Fitting a minibinder to a SET domain methyltransferase

The surface our binder covers is made mostly of strands and loops, with exposed hydrophobic side chains lying among charged ones. It belongs to a SET domain-containing protein-lysine N-methyltransferase from Verrucomicrobiota.

Here is the target: MAKNKTKKNKWVFVKDSGIHGKGVFAKRNIPKEKRIMEYVGERISKKESQRRGTKQMEEAAKNRKVGAVYIFDLNKKWDIDGNVPENIARFANHSCNENCDAFNIDNRIFYYTSKKIKKGQEILIDYGYDLEHFLDHTCKCGSDNCVGFIVAKDDRPKLKKMRSRKKSKSLLKKSKKRQVA

And here is the starting minibinder, 75 residues long: NEEEIKEEFRFNIRMIKHIGRKMPKEEFEKMLEEIEKALSKAKSDEEAVQGVQKVLREYMEKLYSSGLGKGARPR

In silico complex, binder last:
């Protein structure tokens, strides 16, 4: 039994968001640019990170309620595996219209609000995956600026242009439009 | 409150050290000058903390605008 095992976060709490797993939500109104939580976990070598990342992806393919990967790139030597009970930040979901940013400050990862957040609103970050693997990361966040995939902001215009060309060809067959609707 | 202000001061020091390790010397010296200006304008400890934090966030944005994925996202 740990004396200091669970310090309640002043700003946020974890809530089950239905069949898609958990989310992180505001306990109270949070001002813009406030540091609200740290992404904590085990520091692991790049080799171990690759091994664990593969395993986590395999588990996510079997069980939709399990998050895909909880590993962040920390520095040249280490990654951080956030799949530990004390890391509530691992439950922060993606949105293309995010309200928080994650920063690596002195080899620790902190979440800051980028907008004012009202009590009860969900904490949302932009996962910003590389364009090369965009097909693996579909996005249904519903934001006006969403391009249907989780990619870095700088890459979204390029992907949007690619999707416009693909959508035009797909409209001739009309199968993708009905599937999306 | 006073303990929250002290905690924010301690974190500001951590941010200054972090930025100093990653930013060119010339840019870091500019940041320090801006911090000194923010401190000279502050009329309370709270204003001092907030003024310094504003400068630090501006320089953090410069660091991250030049490099995607520096601890900003899961793999």
């Amino acid at each position: 039994m740990a004396k200091n095992k669970t310090k309640k976060n002043k700003w946020v709490f974890v809530k089950d968001s239905g069949i898609h797993g958990k989310g992180v939500f505001a306990k109270r109104n949070i001002p813009k640019e406030k540091r609200i939580m740290e992404y904590v976990g085990e520091r692991i070598s790049k080799k171990e990170s690759q091994r664990r990342g593969t395993k986590q992806m395999e588990e996510a393919a079997k069980n939709r309620k399990v998050g895909a990967v909880y590993i962040f790139d920390l520095n040249k030597k280490w990654d951080i595996d956030g799949n530990v009970p004390e890391n509530i930040a691992r439950f922060a979901n993606h949105s293309c219209n995010e309200n928080c940013d994650a920063f690596n400050i002195d080899n620790r990862i902190f979440y800051y609000t980028s907008k004012k957040i009202k009590k009860g609103q969900e904490i949302l970050i932009d996962y910003g995956y590389d364009l090369e693997h965009f097909l693996d990361h579909t996005c249904k966040c519903g934001s006006d600026n969403c391009v249907g995939f989780i990619v870095a902001k700088d890459d979204r215009p390029k992907l949007k242009k690619m999707r416009s060309r693909k959508k035009s060809k797909s409209l001739l067959k009309k199968s993708k439009k009905r599937q999306v609707a | 409150n006073e303990e929250e202000i002290k905690e924010e001061f301690r974190f500001n020091i951590r941010m200054i050290k972090h930025i100093g390790r990653k930013m060119p010397k010339e840019e870091f010296e500019k940041m320090l000058e801006e911090i000194e200006k923010a401190l000279s304008k502050a009329k309370s400890d709270e204003e001092a903390v907030q003024g310094v934090q504003k400068v630090l966030r501006e320089y953090m944005e410069k660091l991250y605008s030049s490099g995607l994925g520096k601890g900003a996202r899961p793999r």

Everything we say about structure and binding comes from computed predictions, with nothing measured.

The binder's first helix lies along the target's R35, I105, D106 and F110, and its third helix faces the target's E33 and F103. Its tail reaches toward the target's I71, F72 and Y127. Each round changes the binder and compares the result with the incumbent, the best design so far.

We begin in the tail with P74→K, which is predicted to leave the stability of the complex about the same. The proline rests against the target's F72 and Y127. Lysine keeps these, adds Y39 and Y129, and hydrogen bonds to the backbones of V69 and Y127. Next door, the binder's R73 loses its hydrogen bond to the target's G128, which may offset the gain. We keep the starting design.

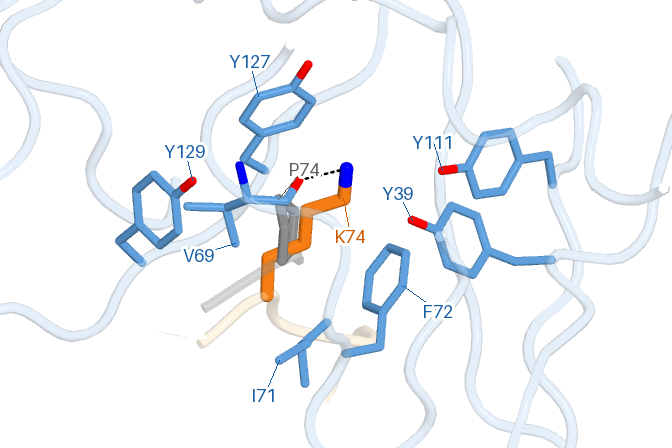
P74→K beside the target's Y39, V69, F72, Y127 and Y129, with the old side chain gray, the new one orange and the target's residues blue. Throughout, dashed lines are the polar contacts of just the one model drawn; the text follows the consensus of the predictions, so the two can differ.

Round two, R57→Y in the third helix, is predicted to stabilize the complex. Arginine forms a salt bridge with the target's E33. Tyrosine still lies against E33 but also reaches F103 and Y112, while the binder's K54 takes over the salt bridge. A ring probably suits these aromatic neighbors better than a charged chain does. This becomes the incumbent.

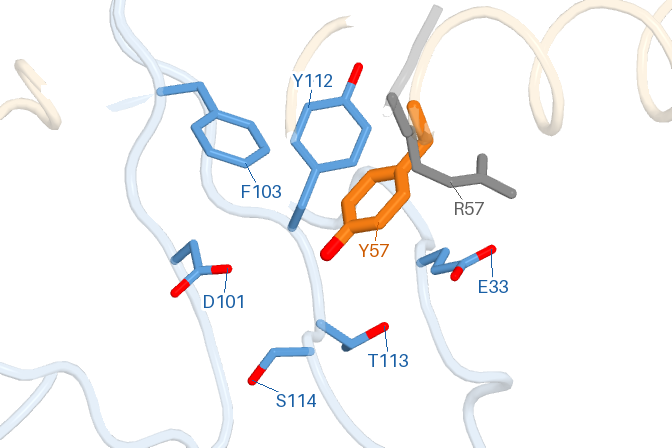
R57→Y among the target's E33, D101, F103 and Y112.

Round three makes Y64→Q/P74→K, and the prediction is a more stable complex. In the third helix, glutamine keeps the tyrosine's contact with the target's F103, though here it lacks the hydrogen bond to the N104 backbone. K74 again settles among the target's aromatic rings and bonds to the V69 and Y127 backbones. Since lysine alone made little difference earlier, the gain may come from glutamine or from the combination. Both are carried forward.

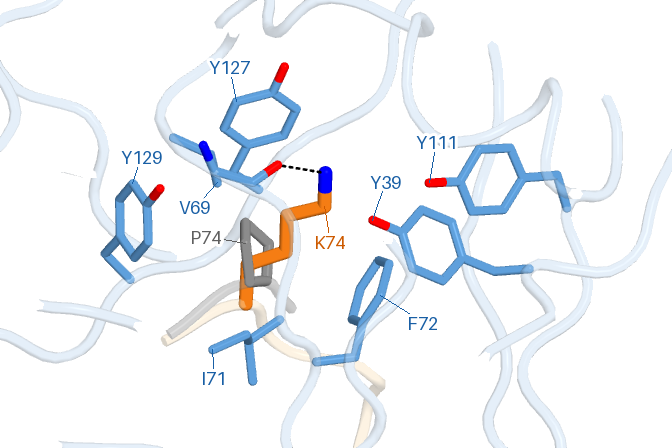
P74→K with the target's Y39, V69, I71, F72, Y127 and Y129.

We move to the first helix for F11→M/M15→Y, a pair predicted to destabilize the complex severely. F11 sits against the target's R35, I105 and F110, and methionine retains R35 and F110. Tyrosine at 15 touches I105 and Y112 just as the old methionine does, while the binder's M60 loses I105. Losing one ring or crowding in another could be the cause, but we cannot separate the two. The incumbent stays.

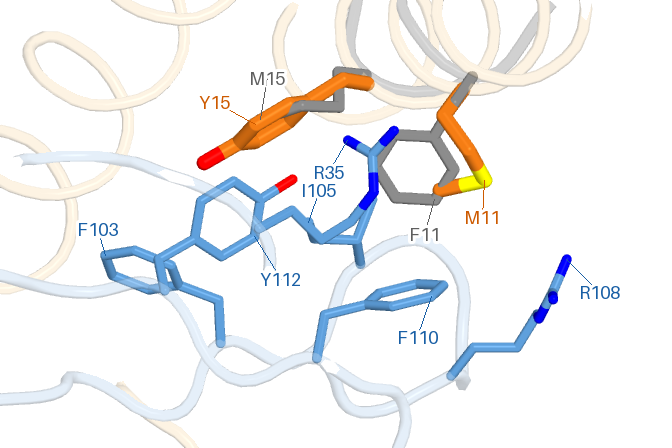
F11→M/M15→Y near the target's R35, I105, F110 and Y112.

With Y57→N, the complex is predicted to be much less stable. In the incumbent, Y57 lies against the target's E33, F103 and Y112 and hydrogen bonds to D101. Asparagine only grazes E33 and Y112, and the binder's K54 loses its salt bridge. A small polar group seems unable to fill this space, so tyrosine remains.

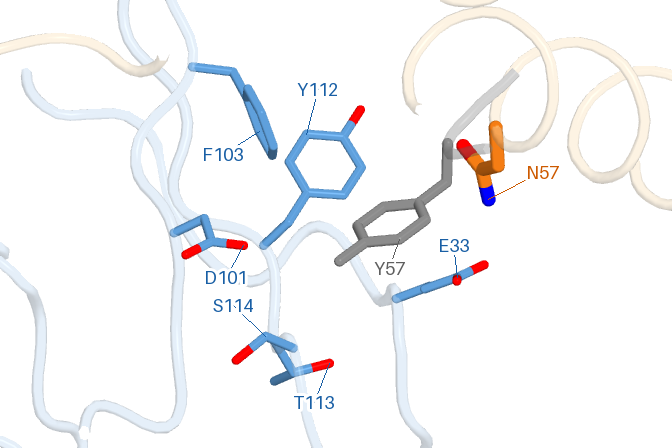
Y57→N facing the target's E33, D101, F103 and Y112.

Round six tries Y57→F, which is predicted to destabilize the complex, though less drastically. Phenylalanine preserves the packing on the target's E33, F103 and Y112 and adds S114, but it has no hydroxyl to offer D101. We can infer that the ring does much of the work and the hydrogen bond adds to it. We keep Y57.

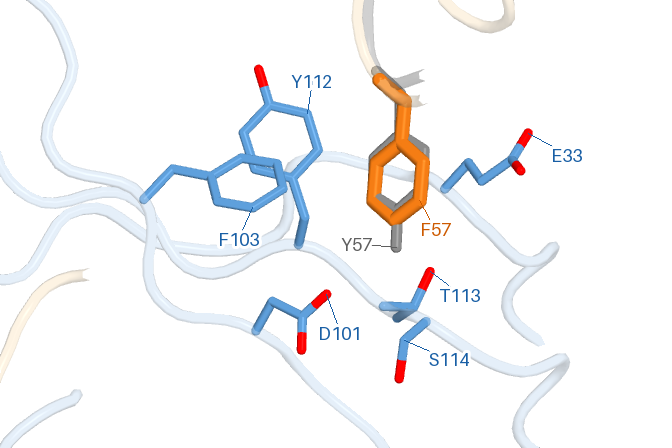
Y57→F with the target's D101, F103, Y112 and S114.

Next comes F11→Q/Y57→H, and the predicted destabilization is large. The variant cannot be placed reliably on the target, so we have no new contacts to read. Both helices trade a large ring for something smaller and more polar, which plausibly weakens their packing near the target's F110 and F103. Neither change is kept.

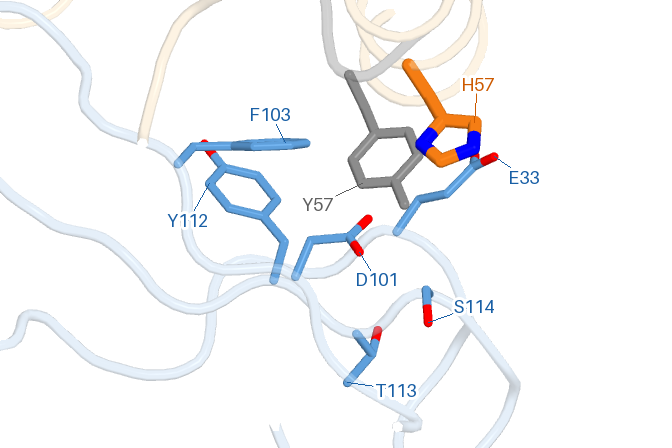
Y57→H near the target's D101, F103 and Y112, with the variant laid onto the earlier design's pose.

F11→V/M15→Q, in round eight, is predicted to destabilize the complex greatly. Valine still touches the target's R35 and F110, and glutamine stays on I105 while hydrogen bonding to R35 and Y112. Farther along the helix, the binder's H18 loses its bond to the target's N104, and R21 its salt bridge to D106. New hydrogen bonds apparently do not make up for reduced hydrophobic bulk and these losses. The incumbent stands.

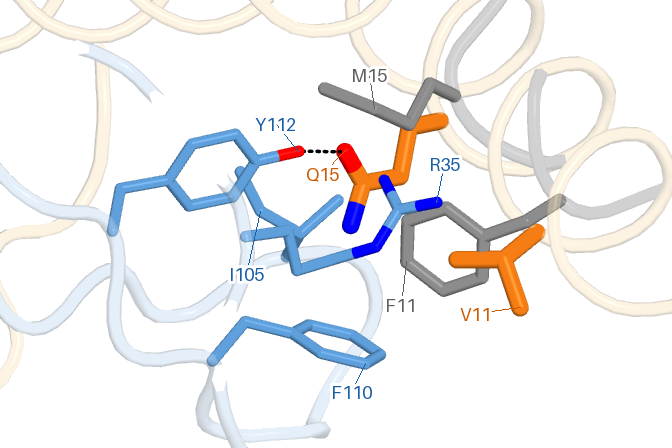
F11→V/M15→Q against the target's R35, I105, F110 and Y112.

For E8→P, the prediction is a far less stable complex. E8, in the first helix, forms a salt bridge with the target's R35, and with proline no trustworthy binding pose emerges. Proline removes the charge and also lacks the backbone NH that a helix uses, so either effect could be responsible. E8 stays.

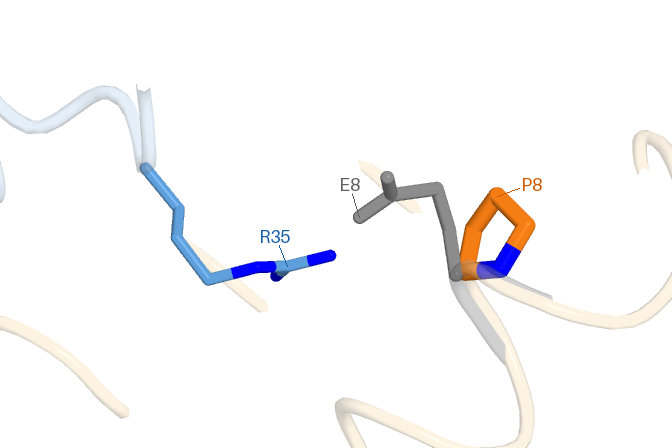
E8→P beside the target's R35, with the variant laid onto the earlier design's pose.

Round ten takes H18→S/R21→I, also in the first helix, and is predicted to destabilize the complex. Histidine hydrogen bonds to the backbone of the target's N104 and D106, whereas serine keeps only the contact with I105. Isoleucine gives up the arginine's salt bridge to D106 and finds no lasting partner. Either loss could matter, and we keep the incumbent.

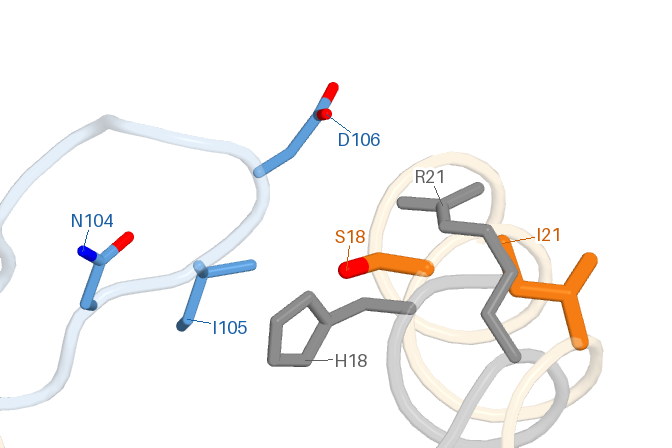
H18→S/R21→I along the target's N104, I105 and D106.

Back in the third helix, K54→S/E61→Y is predicted to stabilize the complex. Serine replaces the lysine's salt bridge to the target's E33 with a hydrogen bond and close packing. E61 sits near the target's D101, negative against negative, while tyrosine lies on both D101 and F103. Relieving repulsion and covering a ring is an appealing explanation, though neither change is tested alone. The pair enters the incumbent.

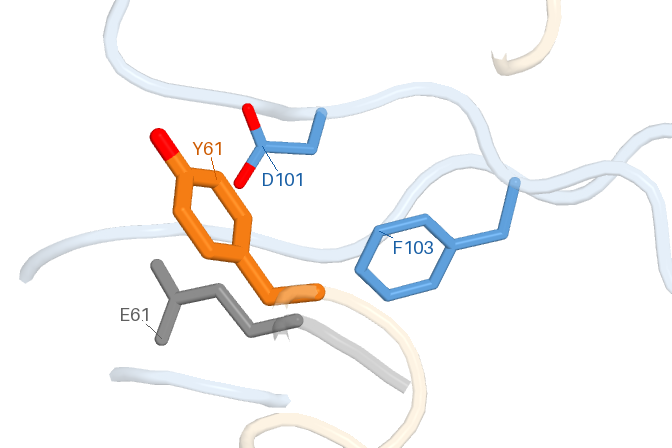
E61→Y next to the target's D101 and F103.

In round twelve, R21→H/Y57→H is predicted to destabilize the complex sharply. H21 loses the salt bridge to the target's D106. H57 retains most of the tyrosine's partners, including the hydrogen bond to D101, but misses S114, and the binder's Y61 comes off the target's F103. The smaller ring may support this cluster less well, although the contacts hardly explain so large a drop. Neither is adopted.

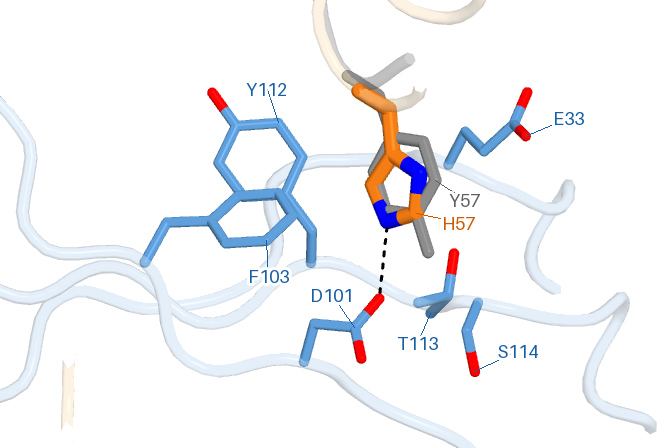
Y57→H amid the target's E33, D101, F103, Y112 and S114.

R21→T/Y61→F follows, with no appreciable change in predicted stability. Threonine loses the salt bridge to the target's D106, while phenylalanine rests on D101 and F103 as tyrosine does. Unless the effects cancel, neither that bridge nor the hydroxyl at 61 contributes much. The incumbent is unchanged.

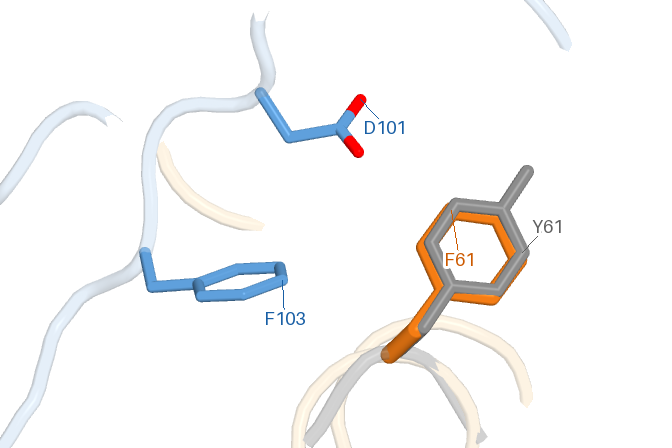
Y61→F with the target's D101 and F103.

Round fourteen reverses two charges in the first helix, E3→R/R21→E, and is predicted neither to stabilize nor to destabilize the complex noticeably. Position 3 has no persistent target contact either way. E21 loses the bridge to the target's D106, and the binder's R75 lets go of the target's S49. R21 again looks dispensable, which points suspicion toward H18→S and Y57→H in the earlier pairs. We stay with the incumbent.

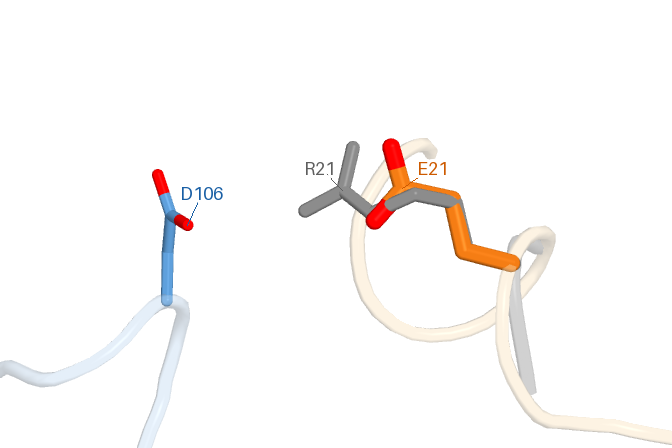
R21→E near the target's D106.

Now take F11→Y/A72→P, which is predicted to stabilize the complex. Tyrosine keeps a ring against the target's R35 and F110. It loses I105, so that contact alone is unlikely to explain the earlier setbacks at position 11. In the tail, proline keeps the alanine's contacts with the target's F72, A102 and I109, and adds F103 and N104. Its rigid ring may also steady the loop. Credit cannot be divided, and both changes go forward.

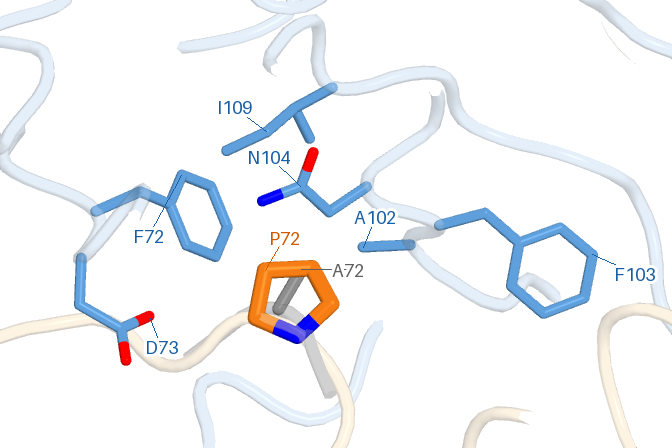
A72→P among the target's F72, A102, F103, N104 and I109.

Predicted stability falls with Q50→K/P72→Y. The binder's Q50, in the third helix, hydrogen bonds to the target's K34 and the E33 backbone, and lysine holds neither. Tyrosine at 72 loses the proline's snug seat and only brushes the target's F72, D126 and Y127. It may be too bulky for that spot, though the lost hydrogen bonds could matter as well. The incumbent is retained.

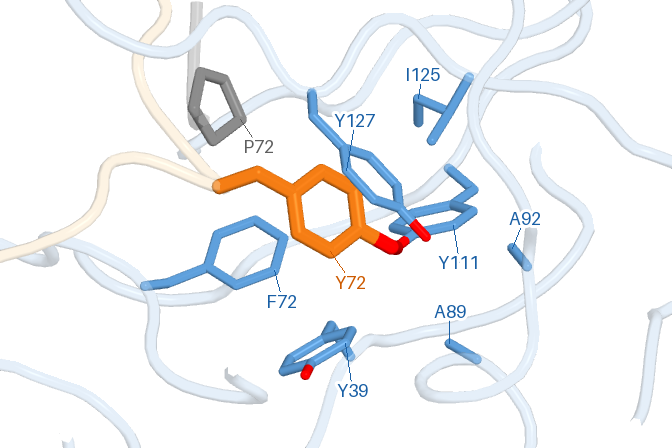
P72→Y near the target's Y39, F72, I125 and Y127, with the old binder laid onto the new pose.

Round seventeen, Q50→A/Y57→H, is predicted to destabilize the complex. Alanine cannot make the glutamine's hydrogen bonds. Histidine holds the target's E33 and F103 but loses D101, Y112 and S114, and the binder's Q53 loses its bond to the target's R35 backbone. Both changes probably loosen the third helix's grip, and neither is kept.

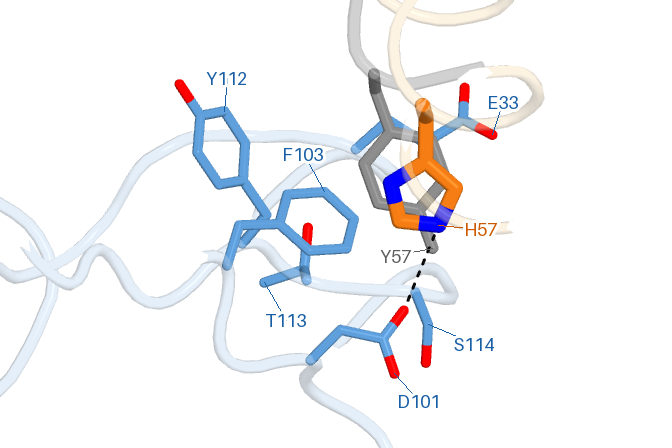
Y57→H beside the target's E33, D101, F103, Y112 and S114.

The best design overall is therefore the one from round fifteen, carrying F11→Y/K54→S/R57→Y/E61→Y/Y64→Q/A72→P/P74→K. Together these changes are predicted to stabilize the complex greatly relative to the start, and the modelled interface is a confident one.

Its sequence is: NEEEIKEEFRYNIRMIKHIGRKMPKEEFEKMLEEIEKALSKAKSDEEAVQGVQSVLYEYMYKLQSSGLGKGPRKR

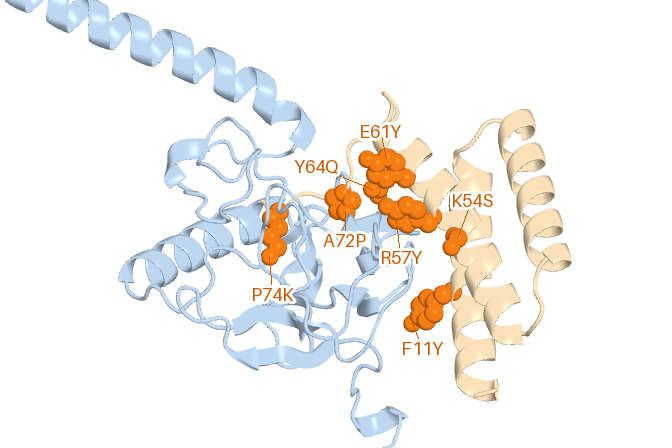
The whole final complex, with the target pale blue, the binder pale orange and the side chains that differ from the start as orange spheres.

So what does this target want? The predictions favor covering its F103 and Y112 with aromatic side chains from the third helix. The clearest case is tyrosine at binder position 57, which supplies both a large ring and a hydrogen bond to the target's D101. Either tyrosine or phenylalanine appears to serve at 61. Around these rings, the favored design uses neutral polar residues, Q50, S54 and Q64, to bond with the target's side chains and backbone.

On the first helix, the predictions favor glutamate at 8 opposite the target's R35, an aromatic ring at 11 against F110, methionine at 15 over I105, and histidine at 18 for the backbone of N104 and D106. In the tail, they favor a compact proline at 72, with lysine at 74 among the target's aromatic rings. Most of these preferences come from paired changes and are correspondingly less certain, while positions 3 and 21 appear tolerant.

The predictions argue against proline at 8 and smaller side chains at 57, and more tentatively against removing the ring at 11, putting bulk at 72, or placing a negative charge beside the target's D101.